User: The target is a SEC-C domain-containing protein from Planctomycetota.

Target sequence: MTALSRGYVWSQGVPMGLYTRQKIENWVSDFCGSDAVLSLSTGIREYAPELLTTFLVAACEARDVEPEEIEEPDLKPALLKLARLQLPASVKLEVPALCGEMLADLESQGRLSGGRVLGAYVRALKEAFAEDASGKPKPITRPGSRIGRNDPCPCGSGRKYKKCCGND

Starting antibody Fv, numbered sequentially along each chain: VH: QVQLKESGPGLVAPSQSLSITCTVSGFPIALRYFHWVRQPPGKGLEWLGIIEHDGDTDYDSALMSRLSISKDNSKSQVFLKMNSLQSTDTAMYYCASGLAFDPIGMDYWGQGTLVTVSA VL: DVLMTQTPLSLPVSLGDQASISCRSSQILVDSNGKTYLEWYLQKPGQSPKLLIYKVSRLFSGVPDRFSGSGSGTDFTLKISGVEAEDLGVYYCFQRTHSPYTFGGGTQLEIK

Every structure and outcome here is predicted, and none rests on measurement.

The first variant pairs heavy Y108H with light L59F. Heavy Tyr108 hydrogen-bonds to target Arg6, and light Leu59 rests against target Leu18 and Tyr19. Should I prioritize it?

Expert: No particular reason to; predicted binding is about unchanged, so the starting design remains the template. His108 loses Arg6, while Phe59 keeps both neighbors and makes a backbone hydrogen bond with Leu18. The swaps may be harmless, or may cancel out.

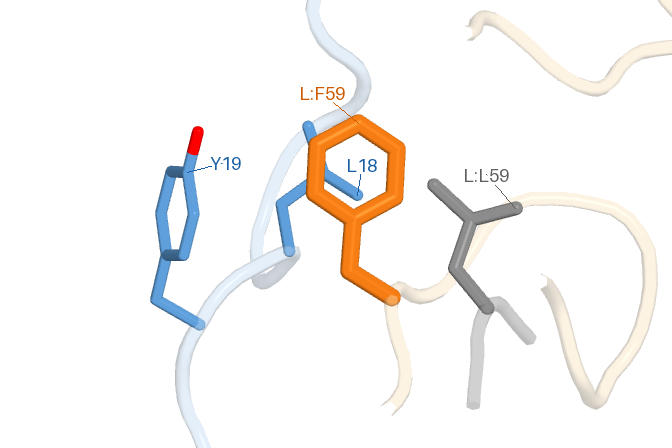
Light L59F beside target Leu18 and Tyr19, with the old side chain gray, the new one orange and target residues blue. Throughout, dashed lines are the polar contacts of just the one model drawn; the text goes by what most predictions agree on, which may be fewer bonds.

User: Heavy Asp58 forms a salt bridge with target Lys160. Would D58E hurt binding?

Expert: No, likely no real effect. The longer Glu58 finds no lasting partner, suggesting that this bridge contributes little.

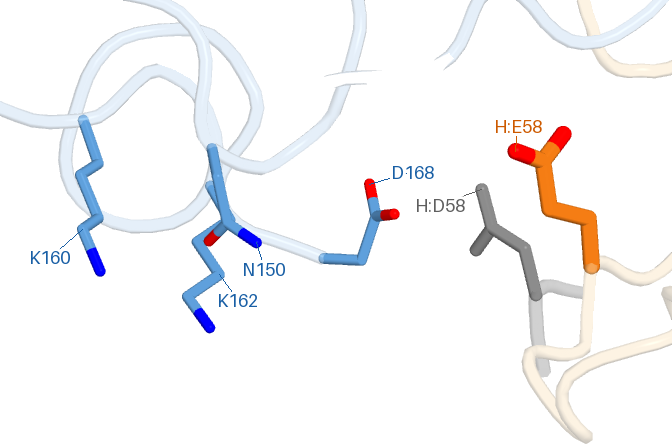
Heavy D58E with target Lys160 and Lys162.

User: Light Arg58 pairs with target Glu61 and Asp64, and Leu59 lies against Leu18 and Tyr19. What is the net effect of light R58Y with L59R?

Expert: A large predicted loss, with no reliable placement of the antibody. Removing a positive charge near acidic residues could be responsible, as could adding one against a hydrophobic patch.

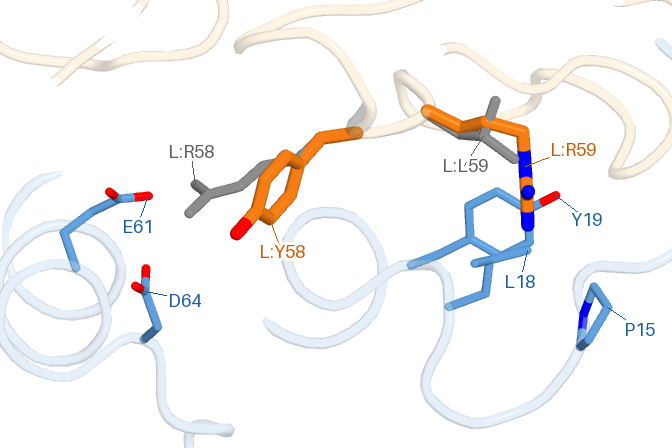
Light R58Y and L59R overlaid on the earlier pose, with target Leu18, Tyr19, Glu61 and Asp64.

User: Should I prioritize heavy H53K with light L59W? His53 touches target Leu85, and Leu59 touches Leu18 and Tyr19.

Expert: No, deprioritize it; predicted binding falls sharply, and the binding mode is again uncertain. Lysine may suit the greasy Leu85 poorly, or tryptophan may be too bulky.

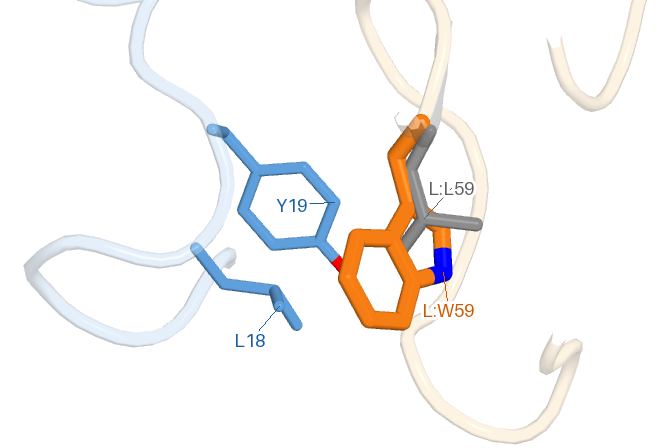
Light L59W overlaid on the earlier pose, with target Leu18 and Tyr19.

User: Would light R58K alone hurt, given the arginine's salt bridges to target Glu61 and Asp64?

Expert: No, it's predicted to help, and this variant becomes the template. Lys58 pairs with target Glu66 instead. As the antibody resettles, light Lys35 reaches the backbone of target Glu61, and heavy Asp58 pairs with target Arg159. Lysine probably fits this acidic stretch better while preserving the charge.

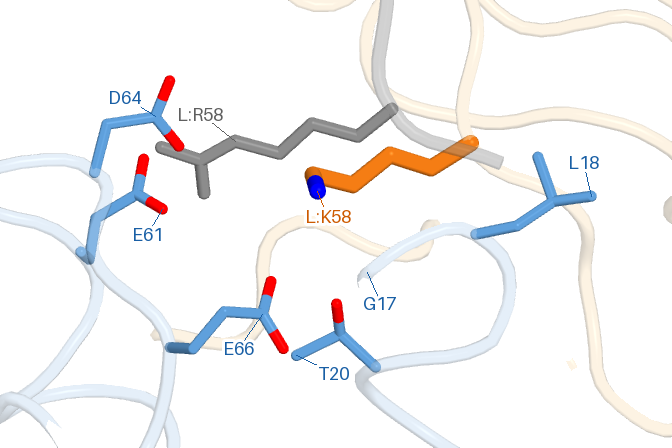
Light R58K with target Glu61, Asp64 and Glu66.

User: Light Ser57 grazes target Leu18. Leu59 now has a backbone hydrogen bond to Leu18 and still touches Tyr19. What is the net effect of light S57T with L59Y?

Expert: Essentially none is predicted, so the template stays. Both new residues keep the old contacts. That backbone bond evidently needs no particular side chain, and the patch seems to accept a tyrosine ring without rewarding it.

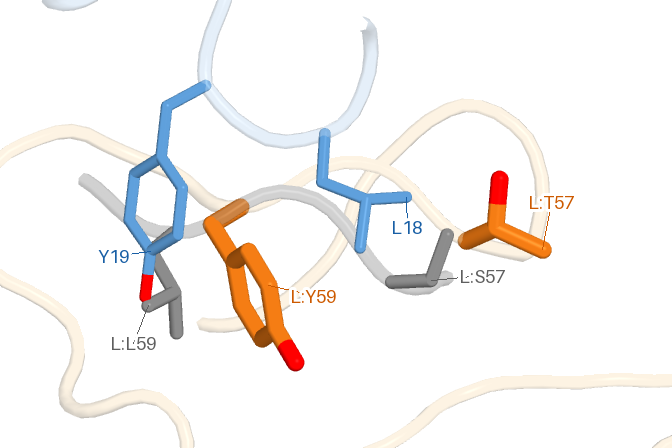
Light L59Y and S57T beside target Leu18 and Tyr19.

User: Heavy His53 touches target Leu85, and heavy Asp56 forms salt bridges with Lys162 and Lys163. Should I prioritize H53F with D56S?

Expert: Yes, prioritize it; predicted binding rises, and both swaps join the template. Phe53 stays against Leu85, Ser56 gives up the bridges, and light Lys58 gains a hydrogen bond to target Thr20. A nonpolar ring plausibly suits leucine better than histidine does, though neither swap is tried alone.

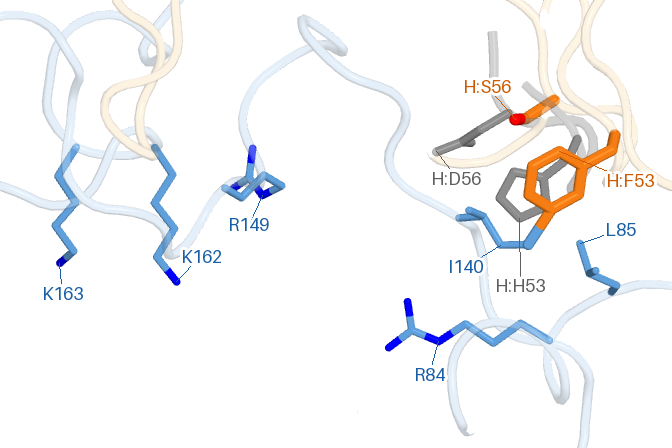
Heavy H53F and D56S with target Arg84, Leu85, Lys162 and Lys163.

User: Light Ser61 hydrogen-bonds to target Glu25 and the backbone of Gln22. Would S61D hurt?

Expert: Yes, it's predicted to hurt badly. Asp61 keeps Gln22 and gains a salt bridge with target Arg6, but puts a negative charge beside Glu25. Light Lys58 also loses its hydrogen bonds to target Gly17 and Thr20. Replacing a hydrogen bond with repulsion probably outweighs the new bridge.

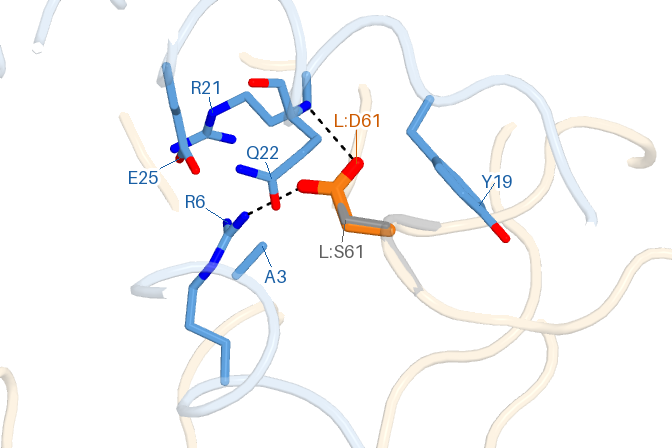
Light S61D, with the old binder overlaid on the new pose, near target Arg6, Gln22 and Glu25.

User: Heavy Tyr33 has no consistent contact, and heavy Ile104 leans on target Arg21. What is the net effect of Y33D with I104V?

Expert: A net gain in predicted binding, and both carry forward. Asp33 stays clear of the target, and Val104 still meets Arg21. Heavy Pro103 regains target Glu61, while heavy Leu99 and Phe101 leave target Thr54. These contacts don't clearly explain the gain.

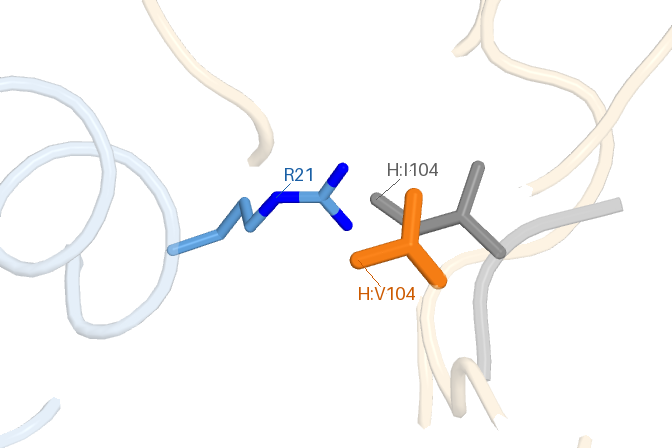
Heavy I104V beside target Arg21.

User: Should I prioritize heavy A30V with G105S? Ala30 only brushes target Leu85 and Gln86, and Gly105 has no regular partner.

Expert: Yes; predicted binding rises, making this the template. Val30 sits against Gln86, while Ser105 has no lasting contact. Heavy Val104 leaves target Arg21, and heavy Arg32 no longer sits close to that like charge. Better filling and less repulsion may both help, but neither swap can take sole credit.

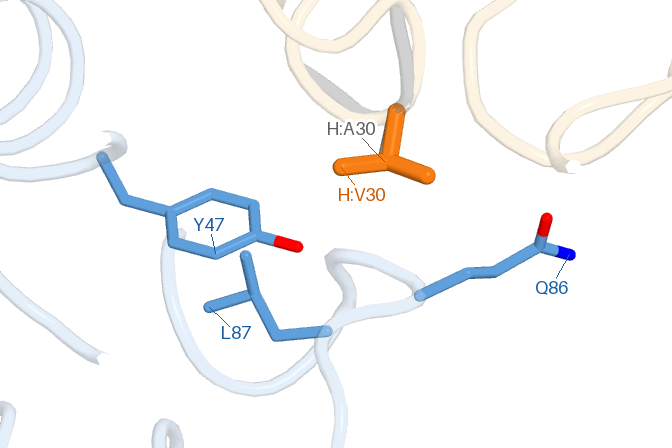
Heavy A30V with target Tyr47, Gln86 and Leu87.

User: Heavy Thr57 skims target Lys163, and light framework Tyr54 lies against target Arg21. Would heavy T57W with light Y54P hurt?

Expert: Yes, a steep drop is predicted. Trp57 only grazes target Ile140, Pro54 meets Tyr19 instead of Arg21, and heavy Arg32 again approaches Arg21. Losing the ring against arginine may matter, though proline could also distort the framework, or tryptophan fit poorly.

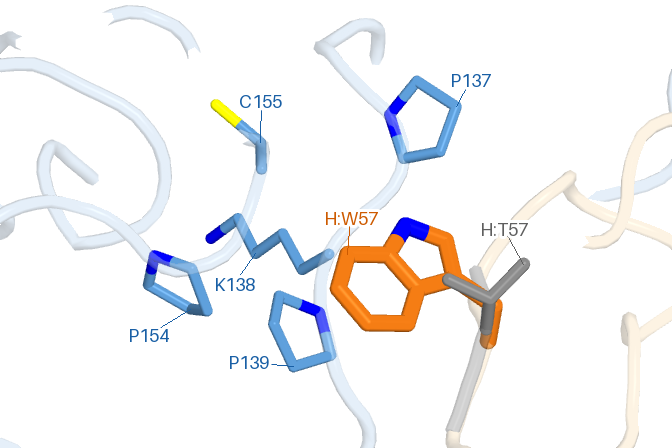
Heavy T57W, with the old binder overlaid on the new pose, near target Pro137, Lys138, Pro139, Pro154 and Cys155.

User: Heavy Leu31 nestles among target Glu50, Leu51 and Leu85, and heavy Leu99 touches Glu50 and Thr53. What is the net effect of L31Y with L99Y?

Expert: A net loss in predicted binding, so the leucines stay. Tyr31 adds target Leu87, but Tyr99 abandons its helix contacts for Arg21, and the antibody docks differently. At least one ring is probably too large for the original fit.

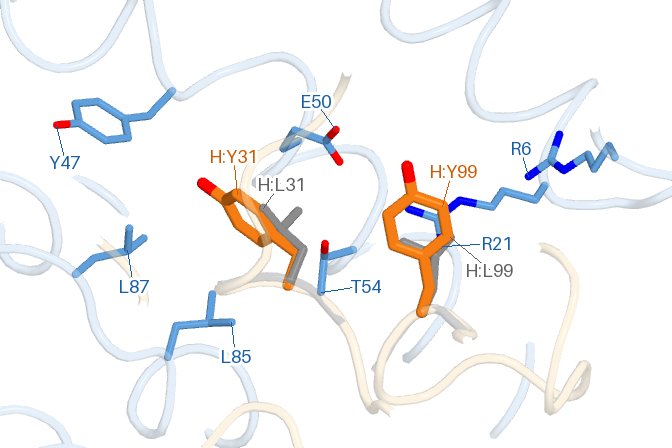
Heavy L31Y and L99Y, with the old binder overlaid on the new pose, near target Arg21, Glu50, Leu85 and Leu87.

User: Heavy Pro28 rests on target Glu46 and Tyr47, and light Ser99 is just within reach of target Arg159. Should I prioritize heavy P28F with light S99W?

Expert: No particular reason to; predicted binding holds about level. Phe28 keeps the same neighbors and Trp99 finds no stable partner, so the added bulk seems to buy nothing.

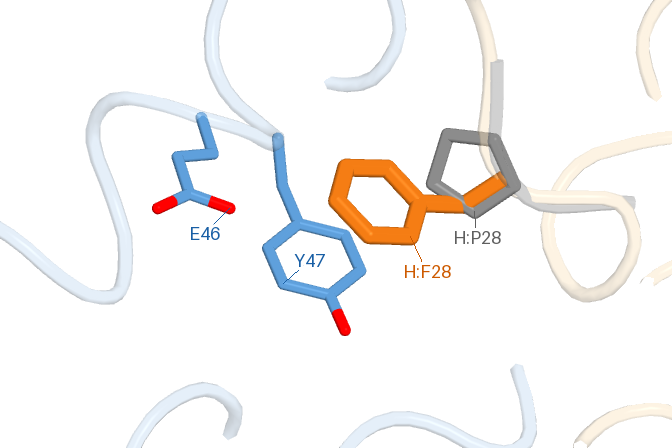
Heavy P28F beside target Glu46 and Tyr47.

User: Would light Y54Q with T97W hurt? Tyr54 lies against target Arg21, while Thr97 has no consistent contact.

Expert: Yes, it's predicted to hurt severely. Gln54 scarcely reaches Arg21, Trp97 gains no firm contact, and heavy Arg32 again nears Arg21. Both variants lacking Tyr54 fare badly, suggesting that its ring matters, although each carries a new tryptophan too.

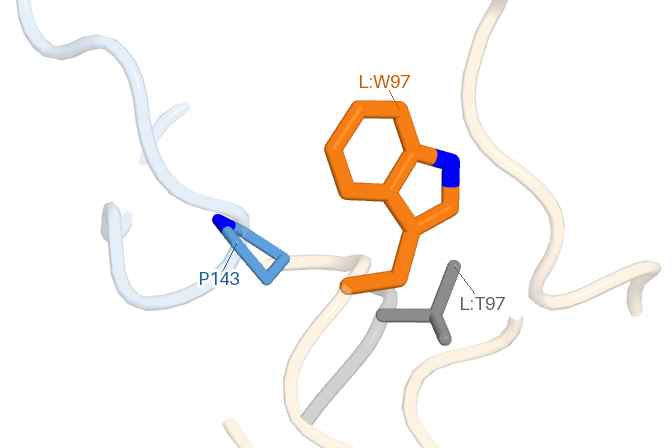
Light T97W near target Pro143.

User: Heavy Phe101 spans target Lys81, Arg84 and Leu85. What is the net effect of F101L?

Expert: A net loss is predicted. Leu101 keeps only Lys81, while heavy Val30 loses target Gln86 and heavy Leu31 loses target Leu51. The broad ring likely covers this surface and steadies neighboring contacts in a way leucine cannot.

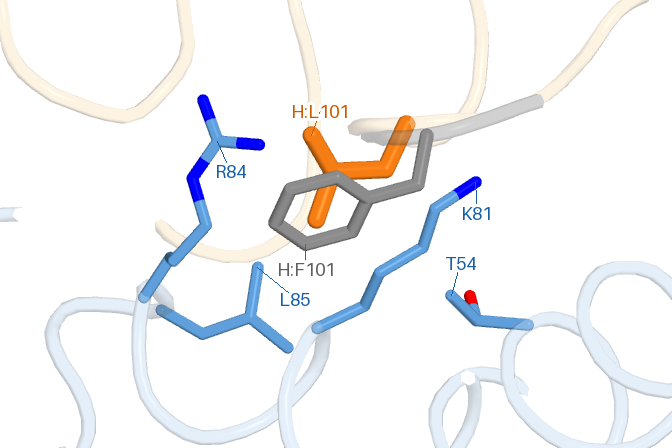
Heavy F101L with target Lys81, Arg84 and Leu85.

User: Heavy Phe27 touches target Glu50, and light Leu59 still holds Leu18 and Tyr19. Should I prioritize heavy F27K with light L59F?

Expert: There's no particular reason to; predicted binding is much the same, and the template stands. Lys27 lies against Glu50 without forming a salt bridge, and Phe59 keeps the leucine's contacts. Both sites appear to tolerate these swaps.

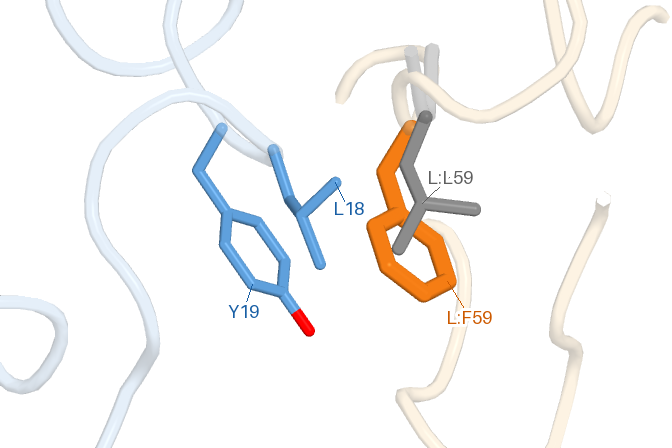
Light L59F beside target Leu18 and Tyr19.

User: Which design is best overall, and what does this target want?

Expert: The last template, carrying heavy A30V, Y33D, H53F, D56S, I104V and G105S with light R58K. It is predicted to bind far better than the start, with a confidently modelled interface.

Final sequences: VH: QVQLKESGPGLVAPSQSLSITCTVSGFPIVLRDFHWVRQPPGKGLEWLGIIEFDGSTDYDSALMSRLSISKDNSKSQVFLKMNSLQSTDTAMYYCASGLAFDPVSMDYWGQGTLVTVSA VL: DVLMTQTPLSLPVSLGDQASISCRSSQILVDSNGKTYLEWYLQKPGQSPKLLIYKVSKLFSGVPDRFSGSGSGTDFTLKISGVEAEDLGVYYCFQRTHSPYTFGGGTQLEIK

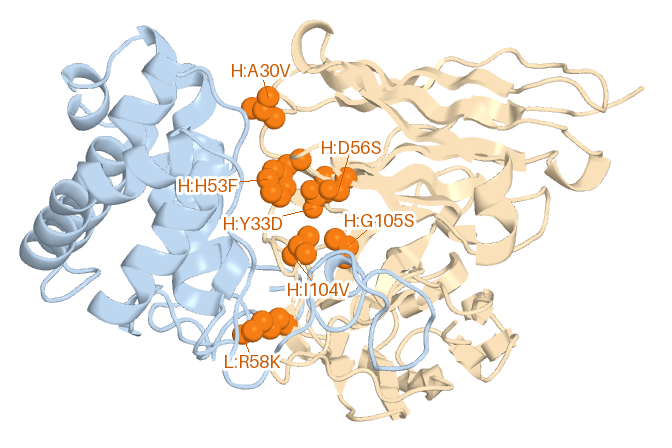
The final complex, with the target pale blue, the binder pale orange and side chains that differ from the start as orange spheres.

On the heavy chain, the predictions favor nonpolar side chains around target Leu85 and Gln86: phenylalanine at 101 most clearly, and probably phenylalanine at 53 and valine at 30. They also favor keeping leucines at heavy 31 and 99, beside target Glu50. Complementary charges surround these contacts, with heavy Arg32 facing Glu50, heavy Asp102 and Asp107 facing Arg21, and light Lys55 facing Glu61 and Asp64.

On the light chain, they favor lysine over arginine at 58, a neutral hydrogen-bonding serine at 61, and probably tyrosine at 54 against target Arg21. Light 59 accepts leucine, phenylalanine or tyrosine against Leu18 and Tyr19, while arginine and tryptophan there appear only in much weaker predicted pairings.

The predictions argue against an acid beside target Glu25, shrinking heavy Phe101, or enlarging heavy 31 and 99 together. Salt bridges to target Lys160 and Lys162 look dispensable, and extra bulk at the margins brings no predicted gain.